# Designing a nanobody against a DksA C4-type domain-containing protein

Target, a DksA C4-type domain-containing protein from Bacillaceae: MYESIRHELLVMRDELKQSLYRNTASTNPQVRQYIQDDLDDVERALLKLEIGVFGVDESTGAQIPYHKLSALPTARTEEEIMYH

Starting nanobody, numbered sequentially along its chain: EVQLQASGGGFVQPGGSLRLSCAASGYTIGDFNMGWFRQAPGKEREFVSAISDSSGSTTYYADSVKGRFTISRDNSKNTVYLQMNSLRAEDTATYYCAPGVGRRAIGRVEAYNYWGQGTQVTVSS

Backbone model:
């Protein structure tokens, strides 16, 4: 059950949407792209929760341990989390 | 909300052909792997074919359908297709599509957890 992680992802999504709104076309395009990339990652994680594949390593297909997912819920692979 | 609609089933004679479609809404079809599975009455759901997400180009087939079935994706219609040729009585089943993740698990039923409605394929006896 990933209820706590889902709530955190929803909060992150709302914050990123607000940040993107405040950073219009007159803002540094690279900064806008970083915000959009993060939002895309959060929305992908939320979709994985909806289709029941959250926490699965996208390379190996193995289950990622909860404590690693809690630390970086947008990770696609367990290896990504080892560097945080 | 994610929704998947499998369609294109029907009644066909042995040796005939059908093309199944799996139309998705609520997400972009190329973001995840897409698998086709089938289930006959009293049997377990079994893997038929899969196509990787858009970052890859790998297709995969169960041995029983290899050479007869072809999976494809049309991103402009947000749809995955299964072209079924040389159909046999053993292909009679309800066919389902589902999104999944895991490149090395693409042909494993355990990698799929969100099932759309199925479409019935009946090959005459």
């Amino acid at each position: 059950m990933y209820e706590s992680i889902r709530h955190e992802l929803l909060v992150m999504r709302d914050e990123l949407k607000q940040s993107l709104y405040r950073n219009t076309a007159s803002t540094n395009p690279q900064v806008r792209q970083y915000i959009q990339d993060d939002l895309d990652d959060v929305e992908r994680a939320l979709l994985k929760l909806e289709i029941g594949v959250f926490g699965v390593d996208e390379s190996t297909g193995a289950q990622i341990p909860y404590h690693k997912l809690s630390a970086l819920p947008t990770a696609r692979t367990e290896e990504e989390i080892m560097y945080h | 909300e994610v929704q998947l609609q499998a369609s294109g089933g029907g009644f066909v004679q042995p040796g005939g052909s059908l093309r199944l479609s799996c139309a998705a809404s609520g997400y972009t079809i190329g973001d995840f792997n897409m698998g086709w599975f089938r289930q006959a009455p009293g049997k377990e759901r079994e893997f038929v074919s899969a196509i990787s997400d858009s970052s890859g180009s790998t297709t995969y087939y169960a041995d029983s359908v290899k050479g007869r079935f072809t999976i494809s994706r049309d991103n402009s219609k947000n749809t995955v297709y299964l072209q079924m040729n040389s159909l046999r009585a053993e292909d009679t089943a309800t066919y389902y599509c589902a999104p999944g993740v895991g490149r090395r698990a693409i042909g494993r039923v355990e990698a799929y957890n969100y099932w759309g409605q199925g479409t019935q394929v009946t090959v005459s006896s």

Every structure and effect on binding described here came from computation, not from experiment.

1. G102R/R104Y/A105H made a far poorer predicted binder than the starting design, which remained the baseline. In the binder's CDR3, Gly102 had brushed target Asp57, Glu58, Ser59 and Gly61, and Ala105 had grazed Gly61. Binder Arg104 had lain against target Thr60, sharing a backbone hydrogen bond with Ser59. The variant had no reliable pose, perhaps because bulky replacements for two tiny residues crowded this target loop.

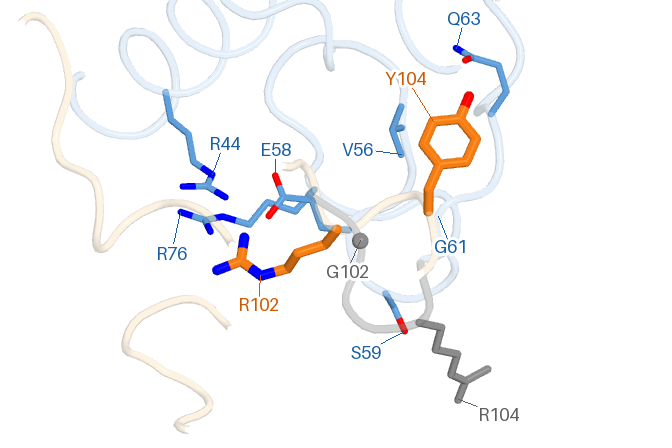
R104Y and G102R overlaid on the baseline pose near target Glu58, Ser59 and Gly61, with old side chains gray, new ones orange and target residues blue. In every panel, a dashed line is a polar contact in that particular model; a bond that most other predictions lack is treated as absent in the text.

2. With V101L/N113I, predicted binding was much weaker. In CDR3, Val101 had nestled against target Val53, Val56 and Glu58, while Asn113 had rested on target Gly52 and hydrogen-bonded to its backbone. Leucine reaches farther than valine, and an isoleucine side chain cannot form that bond, but without a dependable pose neither effect could be singled out.

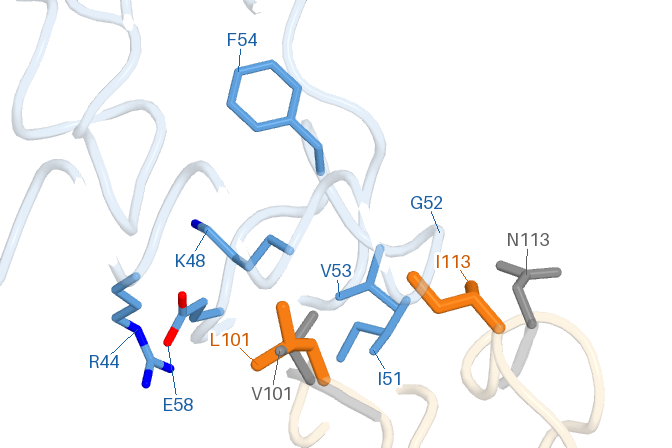
V101L and N113I overlaid on the baseline pose near target Gly52, Val53 and Glu58.

3. G100K/G102L was predicted to bind far more weakly, and the model could not place it with confidence. The two CDR3 glycines had only skimmed the target, Gly100 at Val53 and Gly102 around Glu58. Glycine takes little room and permits unusual backbone angles, so it may have mattered here despite the light contact.

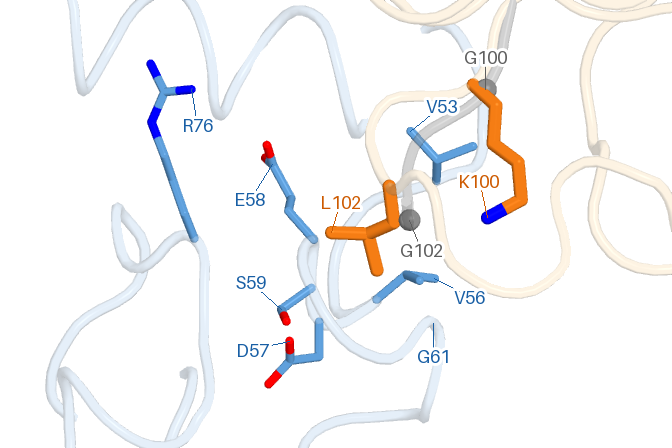
G102L and G100K overlaid on the baseline pose near target Val53, Asp57 and Glu58.

4. P99S/A105L gave a much poorer predicted binder with no trustworthy pose. Binder Pro99, at the base of CDR3, had pressed against Ile51 on a target helix. Serine offers less nonpolar surface and less backbone restraint, while leucine may have been too large where binder Ala105 approached target Gly61.

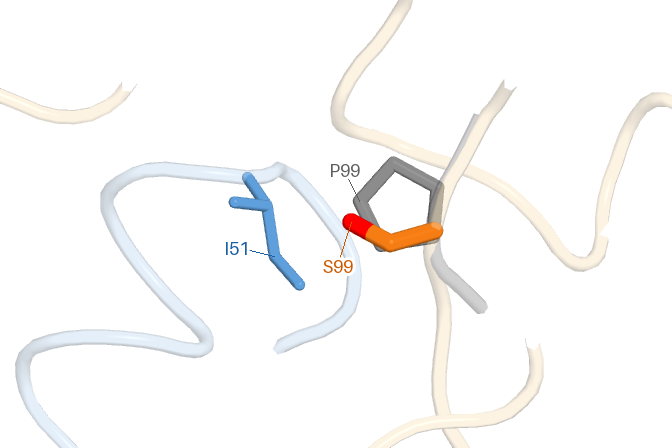
P99S overlaid on the baseline pose beside target Ile51.

5. P99L/V101I/R104T was also predicted to bind much more weakly, and its placement was uncertain. The binder's contacts with target Ile51, with Val53 and Val56, and with Thr60 were all altered at once. Positions 99 and 101 stayed hydrophobic, hinting that shape mattered as well as greasiness, although Thr104 could have contributed.

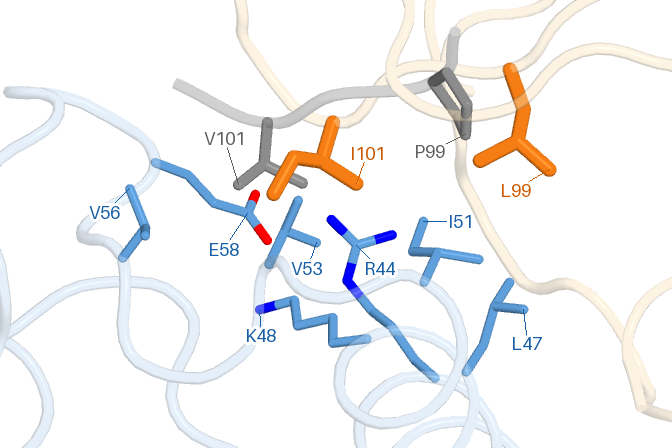
V101I and P99L with target Ile51, Val53, Val56 and Glu58.

6. Predicted binding fell sharply with P99F/N113L, leaving no convincing pose. Binder Pro99 and Asn113 had covered the neighboring target residues Ile51 and Gly52. Phenylalanine lacks proline's compact, backbone-locking ring and leucine lacks asparagine's polar amide, so either could have disturbed the fit.

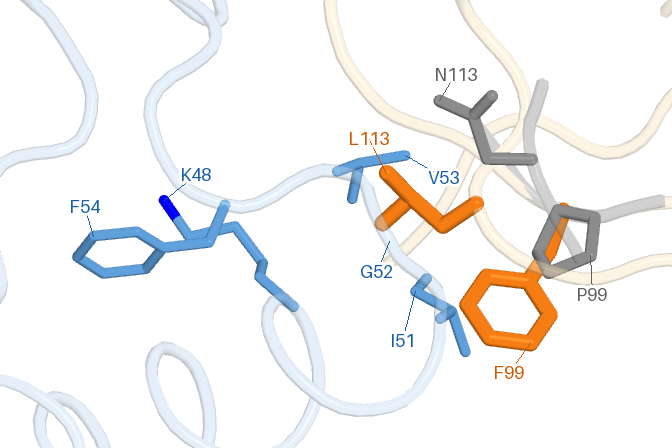
N113L and P99F overlaid on the baseline pose near target Ile51 and Gly52.

7. G30S/R104L was predicted to bind about as tightly as the baseline and was not kept. Binder position 30, in CDR1, made no lasting target contact as glycine or serine. Binder Leu104 retained both the backbone hydrogen bond to target Ser59 and the packing on Thr60. Arginine's charge therefore seemed unnecessary, since leucine supplied the same backbone groups and a nonpolar surface.

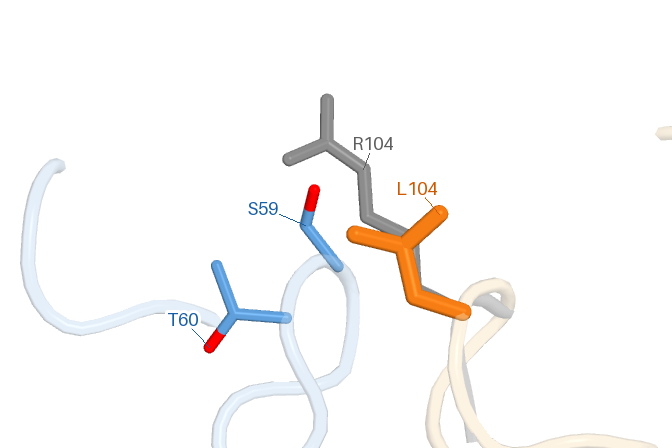
R104L beside target Ser59 and Thr60.

8. F32I/G102A/R104G yielded a far poorer predicted binder that could not be reliably positioned. Phe32 in CDR1 had spread its ring across target Arg44, Leu47, Lys48 and Ile51, a helical surface that isoleucine would probably cover less well. The binder also gained a methyl group at 102 and lost the side chain beside target Thr60, so the cause remained open.

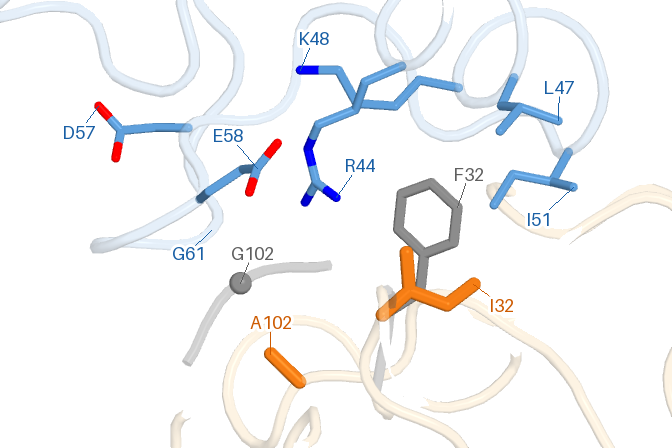
F32I and G102A overlaid on the baseline pose near target Leu47, Ile51 and Glu58.

9. F32L/N113G was predicted to bind more weakly. Binder Leu32 still reached target Leu47 and Ile51 but no longer packed against Arg44 or Lys48. Binder Gly113 gave up the hydrogen bond and packing at target Gly52, merely grazing Ile51 and Val53. Elsewhere, binder Asp53 gained a salt bridge to target Arg44, binder Val101 met target Lys48, and binder Tyr114 formed a backbone hydrogen bond with target Ile51. These gains apparently did not offset what the two smaller residues lost.

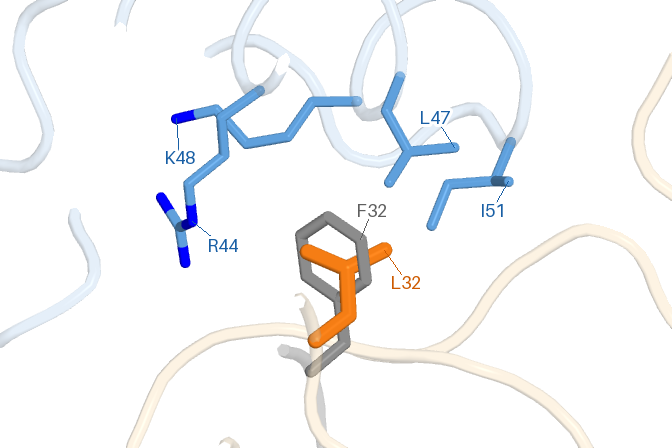
F32L against target Arg44, Leu47, Lys48 and Ile51.

10. The G26S/P99I/Y114D variant was a much poorer predicted binder and lacked a credible pose. Gly26 in CDR1 had only brushed target Leu47, but binder Pro99 and Tyr114 had both leaned on target Ile51. Replacing both rings, one with a charged aspartate, plausibly spoiled the cover over that hydrophobic side chain.

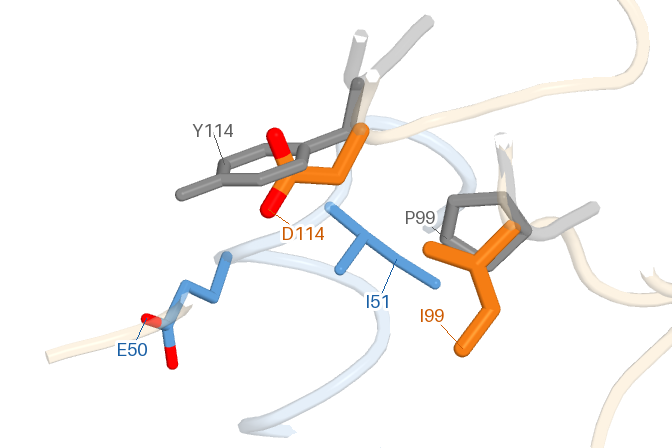
Y114D and P99I overlaid on the baseline pose near target Glu50 and Ile51.

11. For P99L/G100M/G102P, the prediction was far weaker binding with no settled pose. The replaced binder residues had run from target Ile51 past Val53 to the loop around Glu58. Removing one proline, adding another and losing both glycines may have prevented CDR3 from following that path.

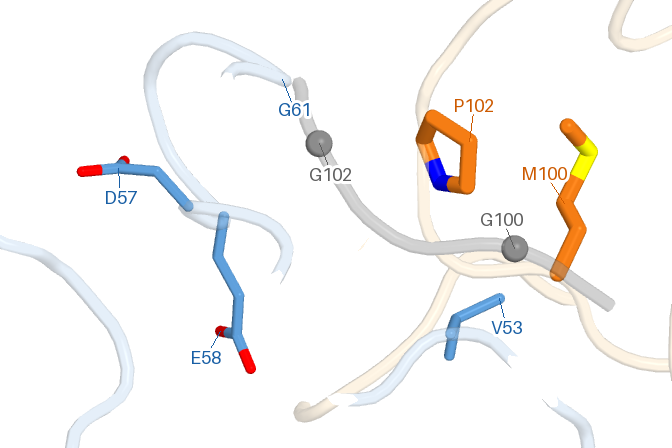
G102P and G100M with target Val53, Asp57, Glu58 and Gly61.

12. F32Y/A105R/N113D was predicted to bind much more weakly. It added a hydroxyl to the binder ring on the target helix, a long charged side chain near target Gly61, and a negative charge where binder Asn113 had bonded to target Gly52. No dependable pose emerged to show which was responsible.

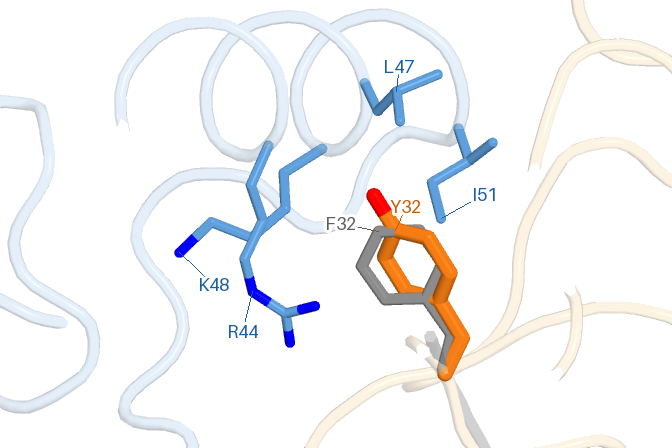
F32Y overlaid on the baseline pose near target Arg44, Leu47, Lys48 and Ile51.

13. F32L/V101I produced a far poorer predicted binder, again without a reliable pose. Binder Leu32 had allowed a pose in round 9, alongside Gly113, which cast some suspicion on Ile101. Its extra carbon may have fitted badly against target Val53, Val56 and Glu58, though it was never tested alone.

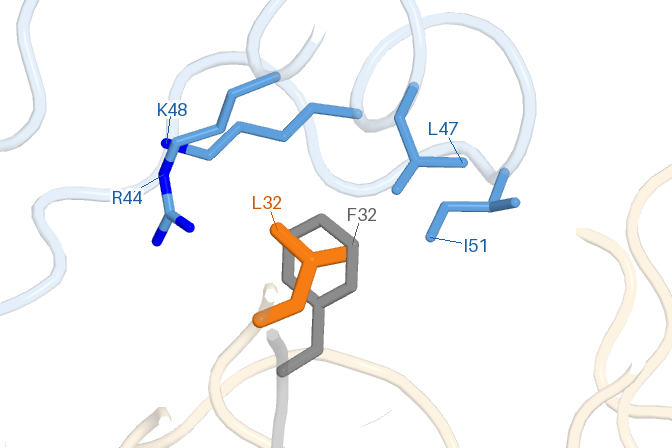
F32L beside target Arg44, Leu47, Lys48 and Ile51.

14. G30S/A105S was a better predicted binder and became the baseline. Neither binder serine touched the target consistently. The faint contact of position 105 with target Gly61 disappeared, as did a backbone hydrogen bond between binder Arg103 and target Glu58, so the contacts did not explain the gain. G30S had also appeared in the neutral round 7, which pointed tentatively toward Ser105.

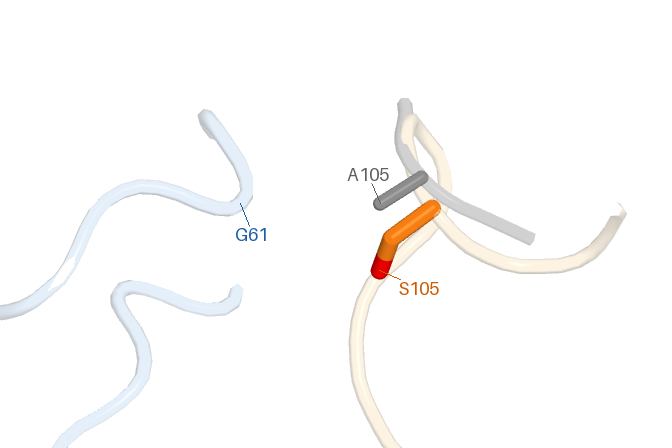
A105S near target Gly61.

15. Adding R103I/G107S gave a design predicted to bind more tightly, and both changes were carried forward. In CDR3, Ile103 only grazed target Glu58, as Arg103 had in the baseline, and position 107 had no regular target contact before or after. Both replacements restrict backbone freedom and might have steadied the loop, but the contacts offered no explanation.

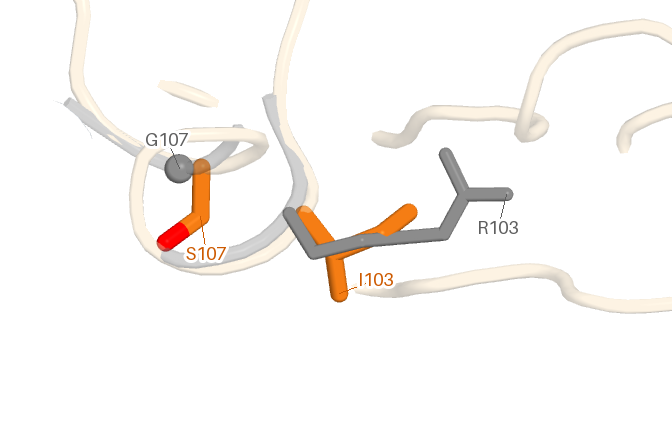
R103I and G107S, with no target residue close enough to be drawn.

16. F32Y/V101H/N113S was a much poorer predicted binder than this baseline, with no secure pose. Histidine put a larger, polar ring where binder Val101 had met target Val53 and Val56, a likely mismatch. Yet the binder's contacts with the target helix and Gly52 were altered too, and Tyr32 had also featured in round 12.

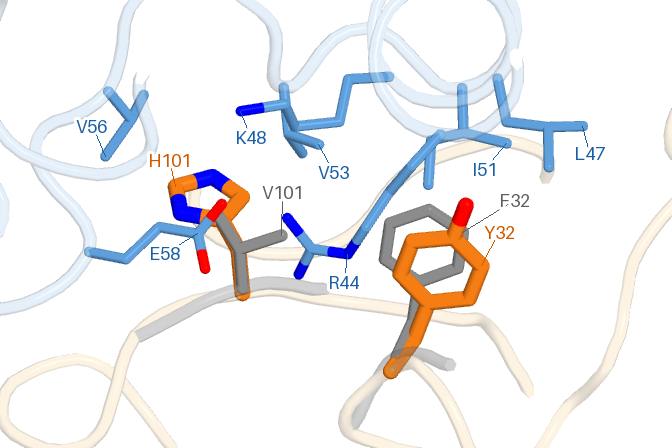
V101H and F32Y overlaid on the baseline pose near target Leu47, Ile51, Val53 and Val56.

17. S57G/N113K/Y114H was predicted to bind more tightly and became the baseline. Binder position 57, in CDR2, made no persistent target contact either way. Binder Lys113 still lay against target Gly52 but without asparagine's hydrogen bond, so that bond was evidently dispensable here. Binder His114 kept a ring against target Ile51, as tyrosine had. No new contact at these positions explained the gain, and no single change could be credited.

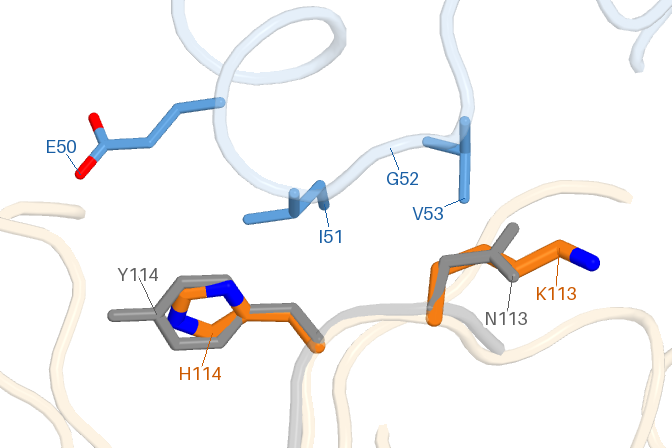
N113K and Y114H near target Glu50, Ile51, Gly52 and Val53.

The best design combined G30S/S57G/R103I/A105S/G107S/N113K/Y114H. It was a far better predicted binder than the start, with moderate confidence in its modelled interface.

Final nanobody: EVQLQASGGGFVQPGGSLRLSCAASGYTISDFNMGWFRQAPGKEREFVSAISDSSGGTTYYADSVKGRFTISRDNSKNTVYLQMNSLRAEDTATYYCAPGVGIRSISRVEAYKHWGQGTQVTVSS

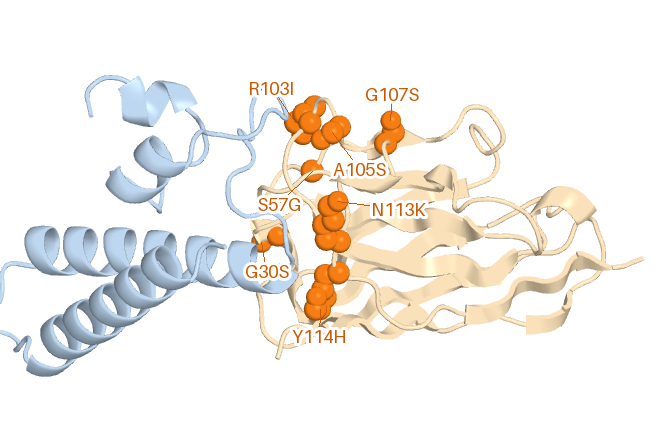
The final complex, with the target pale blue, the binder pale orange and side chains that differ from the start shown as orange spheres.

The predictions favored a binder that covered the target helix from Arg44 to Ile51 and the loop after it. Target Ile51 was the hub, contacted by binder Val2, Phe32, Pro99 and His114, while binder Tyr27 rested on target Leu47. Binder Val2 and Asp31 made hydrogen bonds involving backbone atoms with target Glu50 and Arg44, respectively. In the final model, binder Asp53 formed salt bridges with target Arg44 and Arg76, though it also sat near the like-charged Glu58.

On the binder, the predictions favored phenylalanine at 32, proline at 99, glycines at 100 and 102, and a compact valine at 101 against target Val53, Val56 and Glu58. They accepted a ring at 114 and asparagine or lysine at 113, over target Gly52. The gains came with changes around this core, including a small serine at 105 and isoleucine at 103. Replacing Phe32 or any of residues 99 to 102, or putting bulk at 105, always accompanied weaker predicted binding. Those are the changes to avoid, with the caution that none was tested alone.